# Side-chain replacements in a nanobody against a Streptomyces hydrolase

The target is an alpha/beta hydrolase from an unclassified Streptomyces, possibly a single domain of it.

Target sequence: MTGLHVAEAGASGPLLLCLHGIGSSSAAFAPQLEGLAAHARVLAWDAPGYGRSPDPEAPLDLDGFADAAAGVIRARGSSAHVLGVSWGGVIALRLATRHPDLVDSVIVADSSAGSGT

Starting nanobody, numbered sequentially along its chain: QVQLVESGGGLVQAGGSLRLSCAASGFTIDHTIQAWYRQAPGKEREWVAAIRPSKGSKKYADSVKGRFTISRDNAKNTVYLQMNSLKPEDTAVYYCYVQYMFDYWGQGTQVTVSA

Co-folded model of the target and the binder:
């Protein structure tokens, strides 16, 4: 999947890829984009078919979402730390299984920083 | 727990119509990918129609464009496939698919189109 919307912040340091939950978007990671940019290159995607990203031509399964996330990492570096919220956490774990060389660590959260406010 | 229950399959003459239903429980479908697949005997399962999560856009396989319509009713948490101008080559088991936390499949409903 190409042409995905990815919000980016930071100029140097390790990559941090942020994967949102169902019905959400990269906007859920505004705190990470603002708060971590001095220490990391923060990438917050809009998953295929979400937010400002284009709809895929055919439906994706979890492997398809994991492979799309792998493409985002490969376009920016050799590997990334991955933060996944809810559904994004499931994608992050599938990404680590399918593309172990691309994943430095996985952090899974039940909700985004803004979900309870 | 997540469940998908298909209904509406059956036997129909060529040129006829059927409406398939897929009732979902355990989650809200309106922000997920919903699709219909079909599998004819001796063939691989093929994608037929989908509703995308962004804006609810709809996509169809070339073999069914203009004849099939996918839709959903969020109040009933149900996905539909309206099948018009049915042909014998549409004979297959039709499966409901939802991408939510994981990939979920219904058990399938048989559609048989007689000449």
């Amino acid at each position: 999947m190409t042409g995905l919307h990815v919000a980016e912040a930071g100029a140097s340091g390790p990559l941090l890829l942020c994967l949102h939950g169902i019905g959400s978007s990269s906007a859920a990671f505004a705190p990470q984009l603002e708060g971590l940019a001095a220490h990391a290159r923060v990438l917050a995607w809009d998953a295929p078919g979400y937010g400002r990203s284009p709809d895929p031509e055919a439906p994706l399964d979890l492997d398809g979402f994991a492979d799309a996330a792998a493409g985002v990492i490969r376009a920016r570096g050799s590997s990334a730390h991955v933060l996944g919220v809810s559904w994004g956490g499931v994608i992050a774990l599938r990404l680590a299984t399918r593309h172990p060389d691309l994943v430095d660590s996985v952090i899974v959260a039940d909700s985004s920083a803004g979900s309870g406010t | 727990q997540v469940q998908l229950v298909e209904s509406g399959g059956g036997l129909v003459q060529a040129g006829g119509s059927l409406r398939l239903s897929c009732a979902a429980s355990g989650f809200t479908i309106d922000h997920t990918i919903q699709a219909w697949y079909r599998q004819a005997p001796g063939k691989e399962r093929e994608w037929v129609a989908a509703i995308r999560p962004s804006k609810g856009s709809k996509k169809y396989a070339d073999s069914v464009k203009g004849r099939f319509t996918i839709s959903r009713d969020n109040a009933k948490n149900t996905v539909y496939l309206q099948m018009n101008s049915l042909k014998p080559e549409d004979t297959a088991v039709y499966y409901c698919y939802v991408q939510y936390m994981f990939d979920y499949w219904g058990q399938g409903t048989q559609v048989t189109v007689s000449a």

All structures and effects described here are computed, and none is confirmed by experiment.

## CDR3 and the base of CDR2

If methionine 101 to tyrosine and aspartate 103 to tyrosine are introduced into the binder together, binding is predicted to weaken sharply. In the starting design, our baseline, Met101 rests against the target's Ser86 and Trp87, while Asp103 touches target Asp61 and hydrogen-bonds to the backbone of Leu62. The variant has no reliable pose. Either ring could be too bulky, but this step cannot tell them apart.

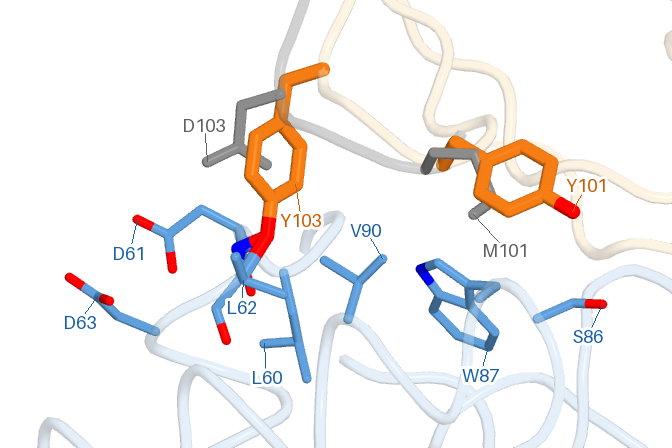
Tyrosines replace binder Met101 and Asp103 near target Asp61, Leu62 and Trp87, with old side chains in gray, new ones in orange and target residues in blue. Here and below, any dashes link polar atoms that lie close in one sampled model; the discussion ignores those that don't recur across predictions.

If we introduce alanine 50 to glycine with tyrosine 97 to glutamate, we see much looser predicted binding. In the baseline, Ala50 touches the target's Pro59, and Tyr97 hydrogen-bonds to the backbone of target Leu60. The variant cannot be placed with confidence. It both removes nonpolar surface and brings a negative charge near target Asp61, and either may matter.

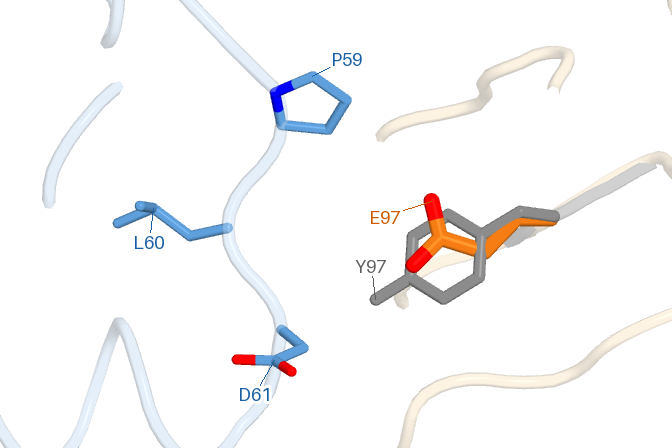
Tyrosine 97 to glutamate, overlaid on the baseline pose beside target Pro59, Leu60 and Asp61.

The glutamine 99 to valine variant's predicted affinity increases, making it the new baseline. Gln99 lies against the target's Phe65 and hydrogen-bonds to its Trp87. Valine gives up that bond, keeps Phe65 and adds target Leu62. A compact hydrocarbon probably suits these greasy helix residues better than a polar amide does, even though a few contacts elsewhere are lost.

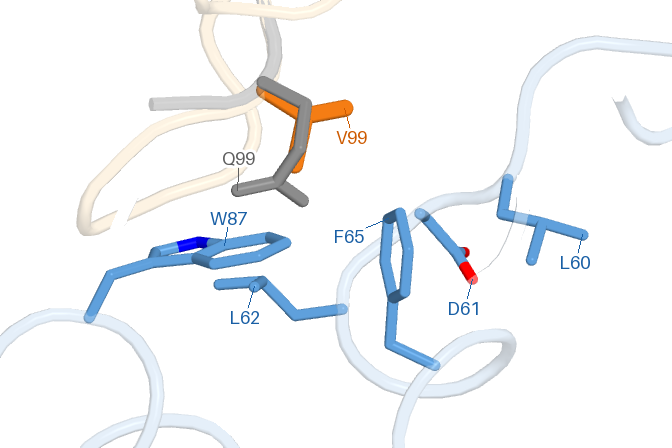
Glutamine 99 to valine among target Leu62, Phe65 and Trp87.

## Facing the target's loops

If arginine 52 to aspartate is introduced, binding is expected to weaken greatly. In the baseline, Arg52 forms a salt bridge with the target's Asp55. Reversing the charge leaves no dependable pose, plausibly because attraction gives way to repulsion.

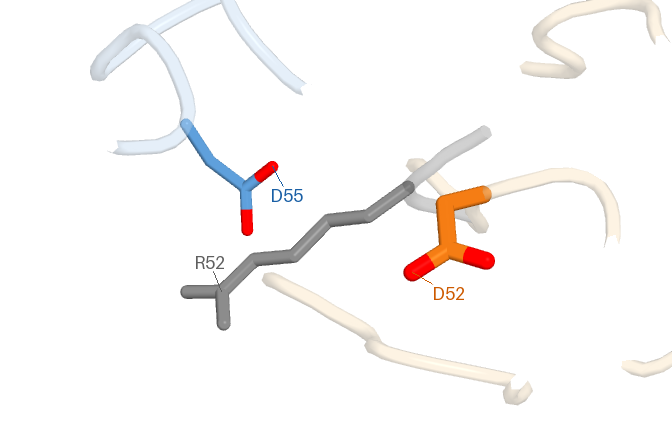
Arginine 52 to aspartate, overlaid on the baseline pose next to target Asp55.

With tyrosine 97 to aspartate, we see far looser modelled binding. Tyr97 touches the target's Asp61 and bonds to the backbone of its Leu60, whereas the variant finds no convincing pose. Aspartate is probably too short to do the same job, and it would bring like charges together.

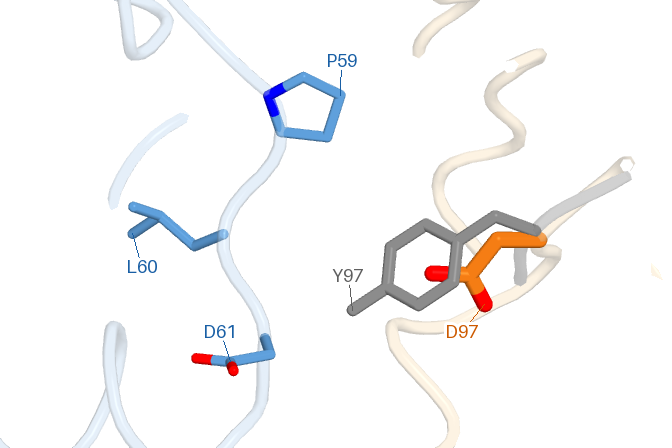
Tyrosine 97 to aspartate, superimposed on the baseline pose by target Pro59, Leu60 and Asp61.

The serine 54 to leucine variant's computed affinity is maintained, so the baseline stays. Ser54 shares a backbone hydrogen bond with the target's Gly49, while leucine only grazes target Gly23. Contacts gained elsewhere, including a backbone bond from binder His31 to that Gly23, may compensate.

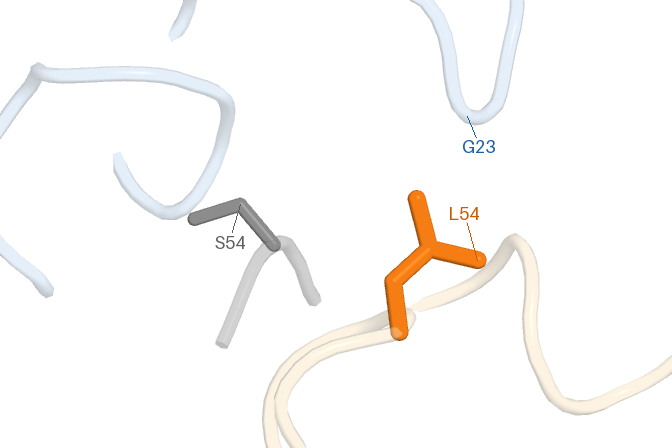
Serine 54 to leucine near target Gly23, with the old binder laid onto the new pose.

If threonine 32 to tyrosine is introduced, predicted binding weakens drastically. Thr32 only brushes the target's Ile22 and Tyr50, yet the variant has no trustworthy pose. Light contact need not mean spare room: the ring may crowd the interface or distort CDR1.

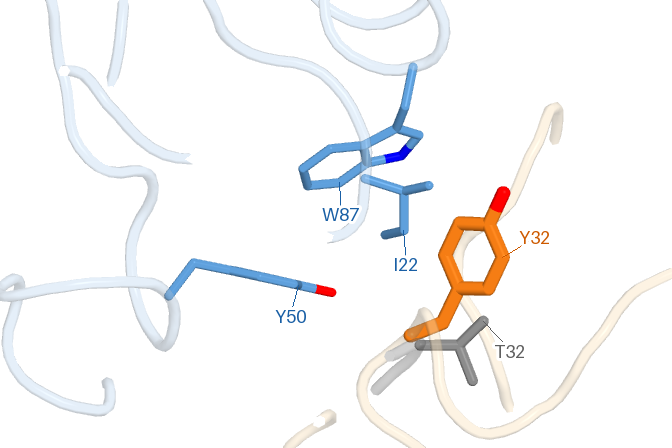
Threonine 32 to tyrosine near target Ile22, Tyr50 and Trp87.

## CDR1 and CDR3

If we introduce histidine 31 to glycine with methionine 101 to phenylalanine, we see tighter predicted binding, and both enter the baseline. Gly31 loses histidine's packing against the target's Ile22 and Gly23, but keeps a backbone bond to target Tyr50 and gains one to Gly23. Where Met101 touches only target Trp87, phenylalanine also reaches Ser86 and Val90. Closer backbone approach and broader hydrophobic cover are both plausible causes, and neither replacement can be credited alone.

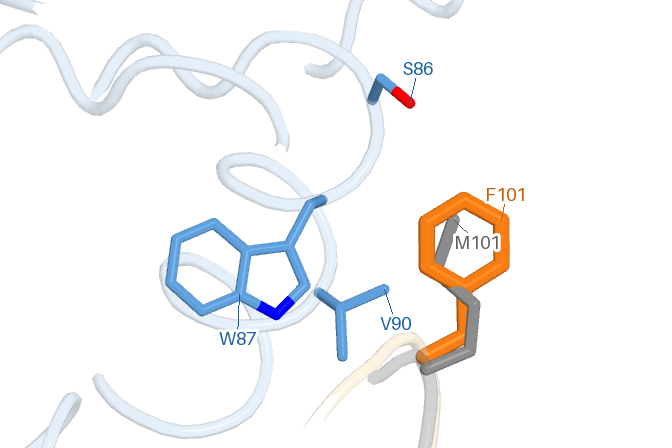
Methionine 101 to phenylalanine against target Ser86, Trp87 and Val90.

The aspartate 103 to glutamate variant's predicted affinity decreases steeply. Both residues sit near the like charge of target Asp61, touch it and Leu62, and bond to the Leu62 backbone. Binder Tyr97 and Val99 lose touch with Asp61, although Tyr97 regains its bond to target Leu60. The longer side chain may nudge its neighbors, but the contacts do not explain so large a loss.

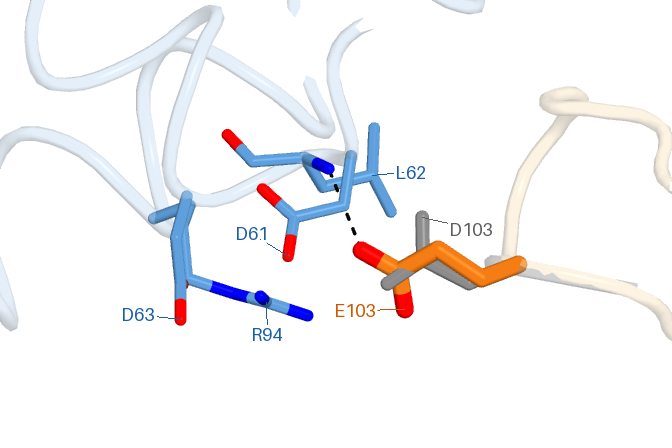
Aspartate 103 to glutamate beside target Asp61, Leu62, Asp63 and Arg94.

## Along the target from Gly49 to Asp61

If arginine 52 to tyrosine is introduced, binding is predicted to improve greatly, and this becomes the baseline. Before the step, Arg52 has its salt bridge to target Asp55 and bonds to the target backbone at Gly49, Tyr50, Gly51 and Ser53. Tyrosine surrenders these, lies against Gly49, Asp55 and Pro56, and hydrogen-bonds to the Pro56 backbone. Binder Ser54 and Lys55 now bond to the backbone of target Gly51. The ring seems to fit this loop well while letting its neighbors take over polar contacts.

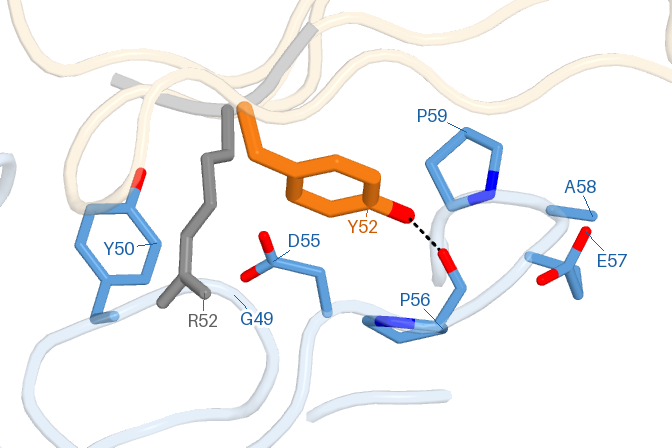
Arginine 52 to tyrosine along target Gly49, Asp55 and Pro56.

Pairing tyrosine 52 to histidine with tyrosine 97 to isoleucine gives much looser computed binding. His52 keeps only target Asp55, losing Gly49 and Pro56. Ile97 makes no lasting contact, where tyrosine covers target Pro59 and Asp61. The pose shifts, and binder Ala35 and Tyr37 also leave Pro59. Both smaller residues may fall short of their partners, though their effects cannot be separated.

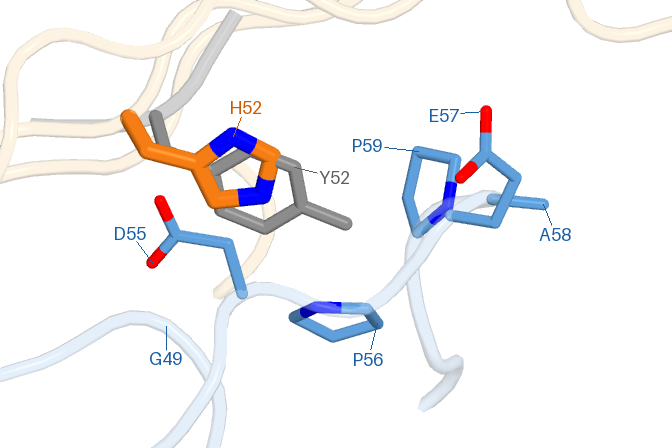
Tyrosine 52 to histidine near target Gly49, Asp55 and Pro56.

The tyrosine 97 to tryptophan variant's expected affinity decreases. Tryptophan still touches the target's Pro59 but trades Asp61 for Leu60. Binder Val99 also loses target Asp61, and binder Asp103 no longer packs against target Leu62. The wider ring apparently disturbs its neighbors, so being aromatic is not enough here.

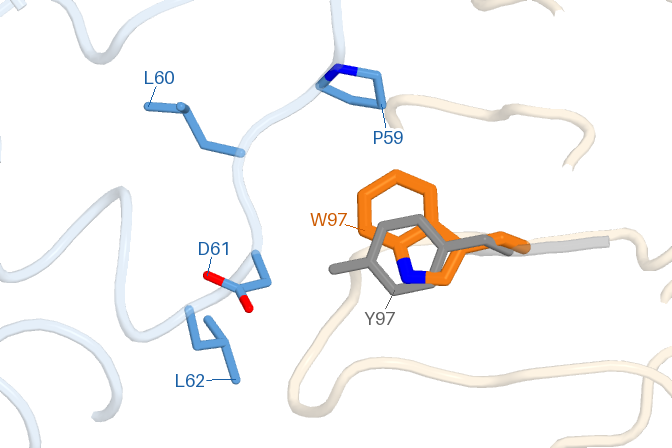
Tyrosine 97 to tryptophan beside target Pro59, Leu60, Asp61 and Leu62.

## Around CDR1 and CDR2

If glycine 31 to alanine and serine 54 to aspartate are introduced, predicted binding stays about the same, and the baseline stands. Ala31 exchanges the backbone bond to target Gly23 for contact with Ile22, keeping the bond to target Tyr50. Asp54, like serine, touches that Tyr50 and bonds to the backbone of target Gly51. With so much preserved, an even result is reasonable.

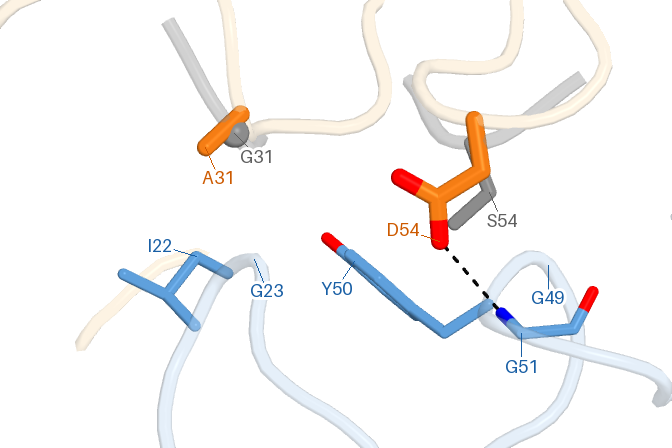
Glycine 31 to alanine and serine 54 to aspartate, with target Ile22, Gly23, Tyr50 and Gly51.

If we introduce tyrosine 52 to valine with tyrosine 100 to asparagine, we see far looser predicted binding. Val52 still touches target Gly49 and Asp55 but loses both the packing and the hydrogen bond at Pro56. Tyr100 rests on target Ile22 and bonds through its backbone to target Trp87, whereas asparagine merely skims Leu62 and Trp87. Losing either ring could account for the drop.

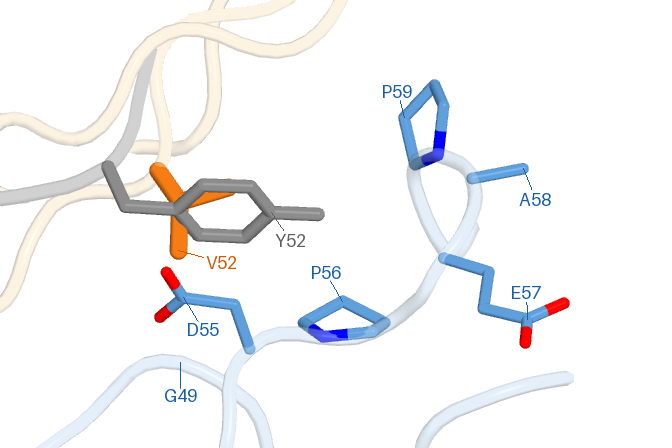
Tyrosine 52 to valine facing target Gly49, Asp55 and Pro56.

The glycine 31 to serine variant's modelled affinity holds steady, leaving the baseline unchanged. Like alanine, serine gains target Ile22, loses the bond to Gly23 and keeps the one to Tyr50. The trade appears roughly even.

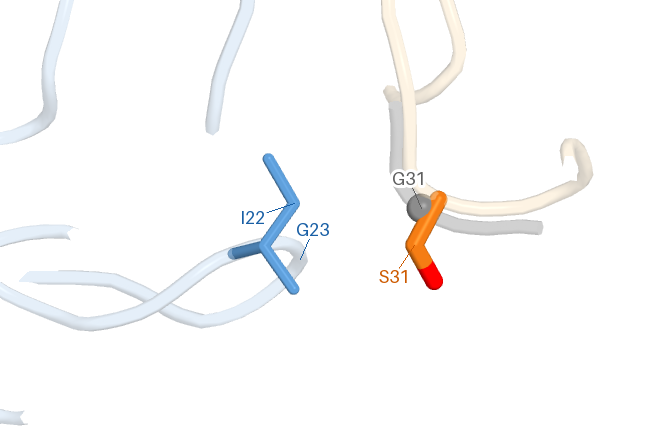
Glycine 31 to serine next to target Ile22 and Gly23.

If glycine 31 to alanine is combined with lysine 59 to arginine, binding is expected to stay much the same, and neither is kept. Ala31 makes the same exchange as before. Arg59 loses lysine's contact with target Asp55 but retains the salt bridge to target Glu57, suggesting that either positive side chain serves.

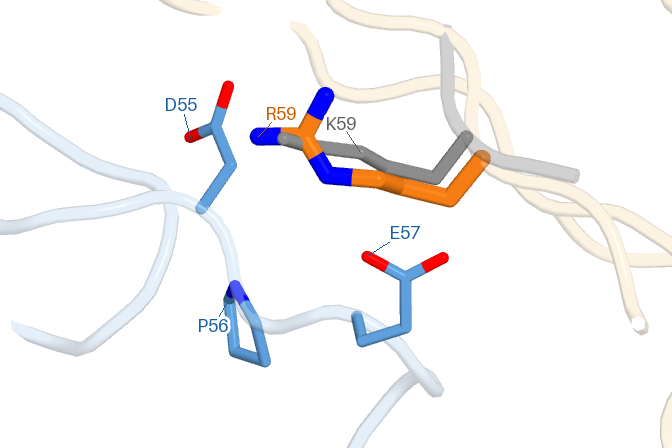
Lysine 59 to arginine by target Asp55, Pro56 and Glu57.

If we introduce serine 54 to leucine on the present baseline, we see steady predicted binding and keep the serine. Leucine gives up contact with target Tyr50 and the bond to Gly51, and again only grazes Gly23. Those contacts apparently contribute little.

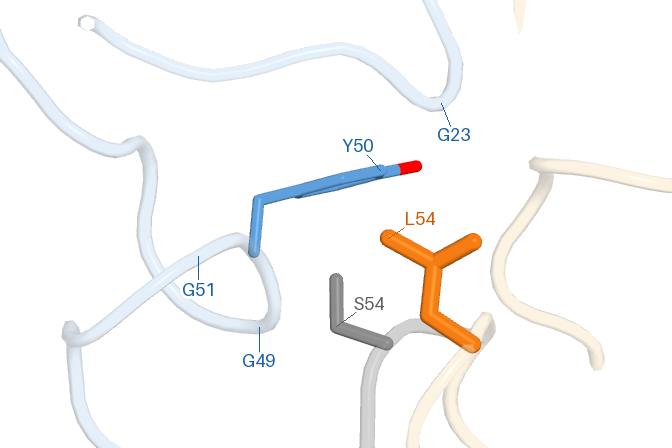
Serine 54 to leucine near target Gly23, Gly49, Tyr50 and Gly51.

## The resulting interface

The best design carries histidine 31 to glycine, arginine 52 to tyrosine, glutamine 99 to valine and methionine 101 to phenylalanine. It has a confidently modelled interface and is predicted to bind far better than the start.

Final sequence: QVQLVESGGGLVQAGGSLRLSCAASGFTIDGTIQAWYRQAPGKEREWVAAIYPSKGSKKYADSVKGRFTISRDNAKNTVYLQMNSLKPEDTAVYYCYVVYFFDYWGQGTQVTVSA

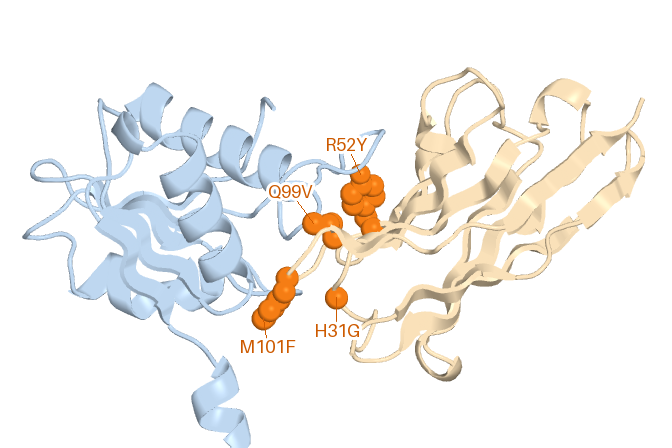
The whole final complex, with the target in pale blue, the binder in pale orange and side chains that differ from the start as orange spheres.

The predictions favor hydrophobic cover for the target's helices: a compact valine at binder position 99 against Leu62 and Phe65 and, less certainly, phenylalanine at 101 against Trp87 and Val90. Along the target's loop, they favor tyrosine at binder position 52, which reaches Pro56 and outdoes arginine despite the lost salt bridge. Tyrosine also fares best at 97, over target Pro59 and Asp61, with binder Ala35, Tyr37, Trp47 and Ala50 gathered around that proline.

They also favor keeping the binder's Thr32 and Asp103, and probably Tyr100. There is more freedom elsewhere: glycine, alanine or serine at 31, serine, aspartate or leucine at 54, and lysine or arginine at 59 opposite target Glu57. What they disfavor is negative charge at binder positions 52 and 97, which face target aspartates, and extra bulk or length at 32, 97 and 103.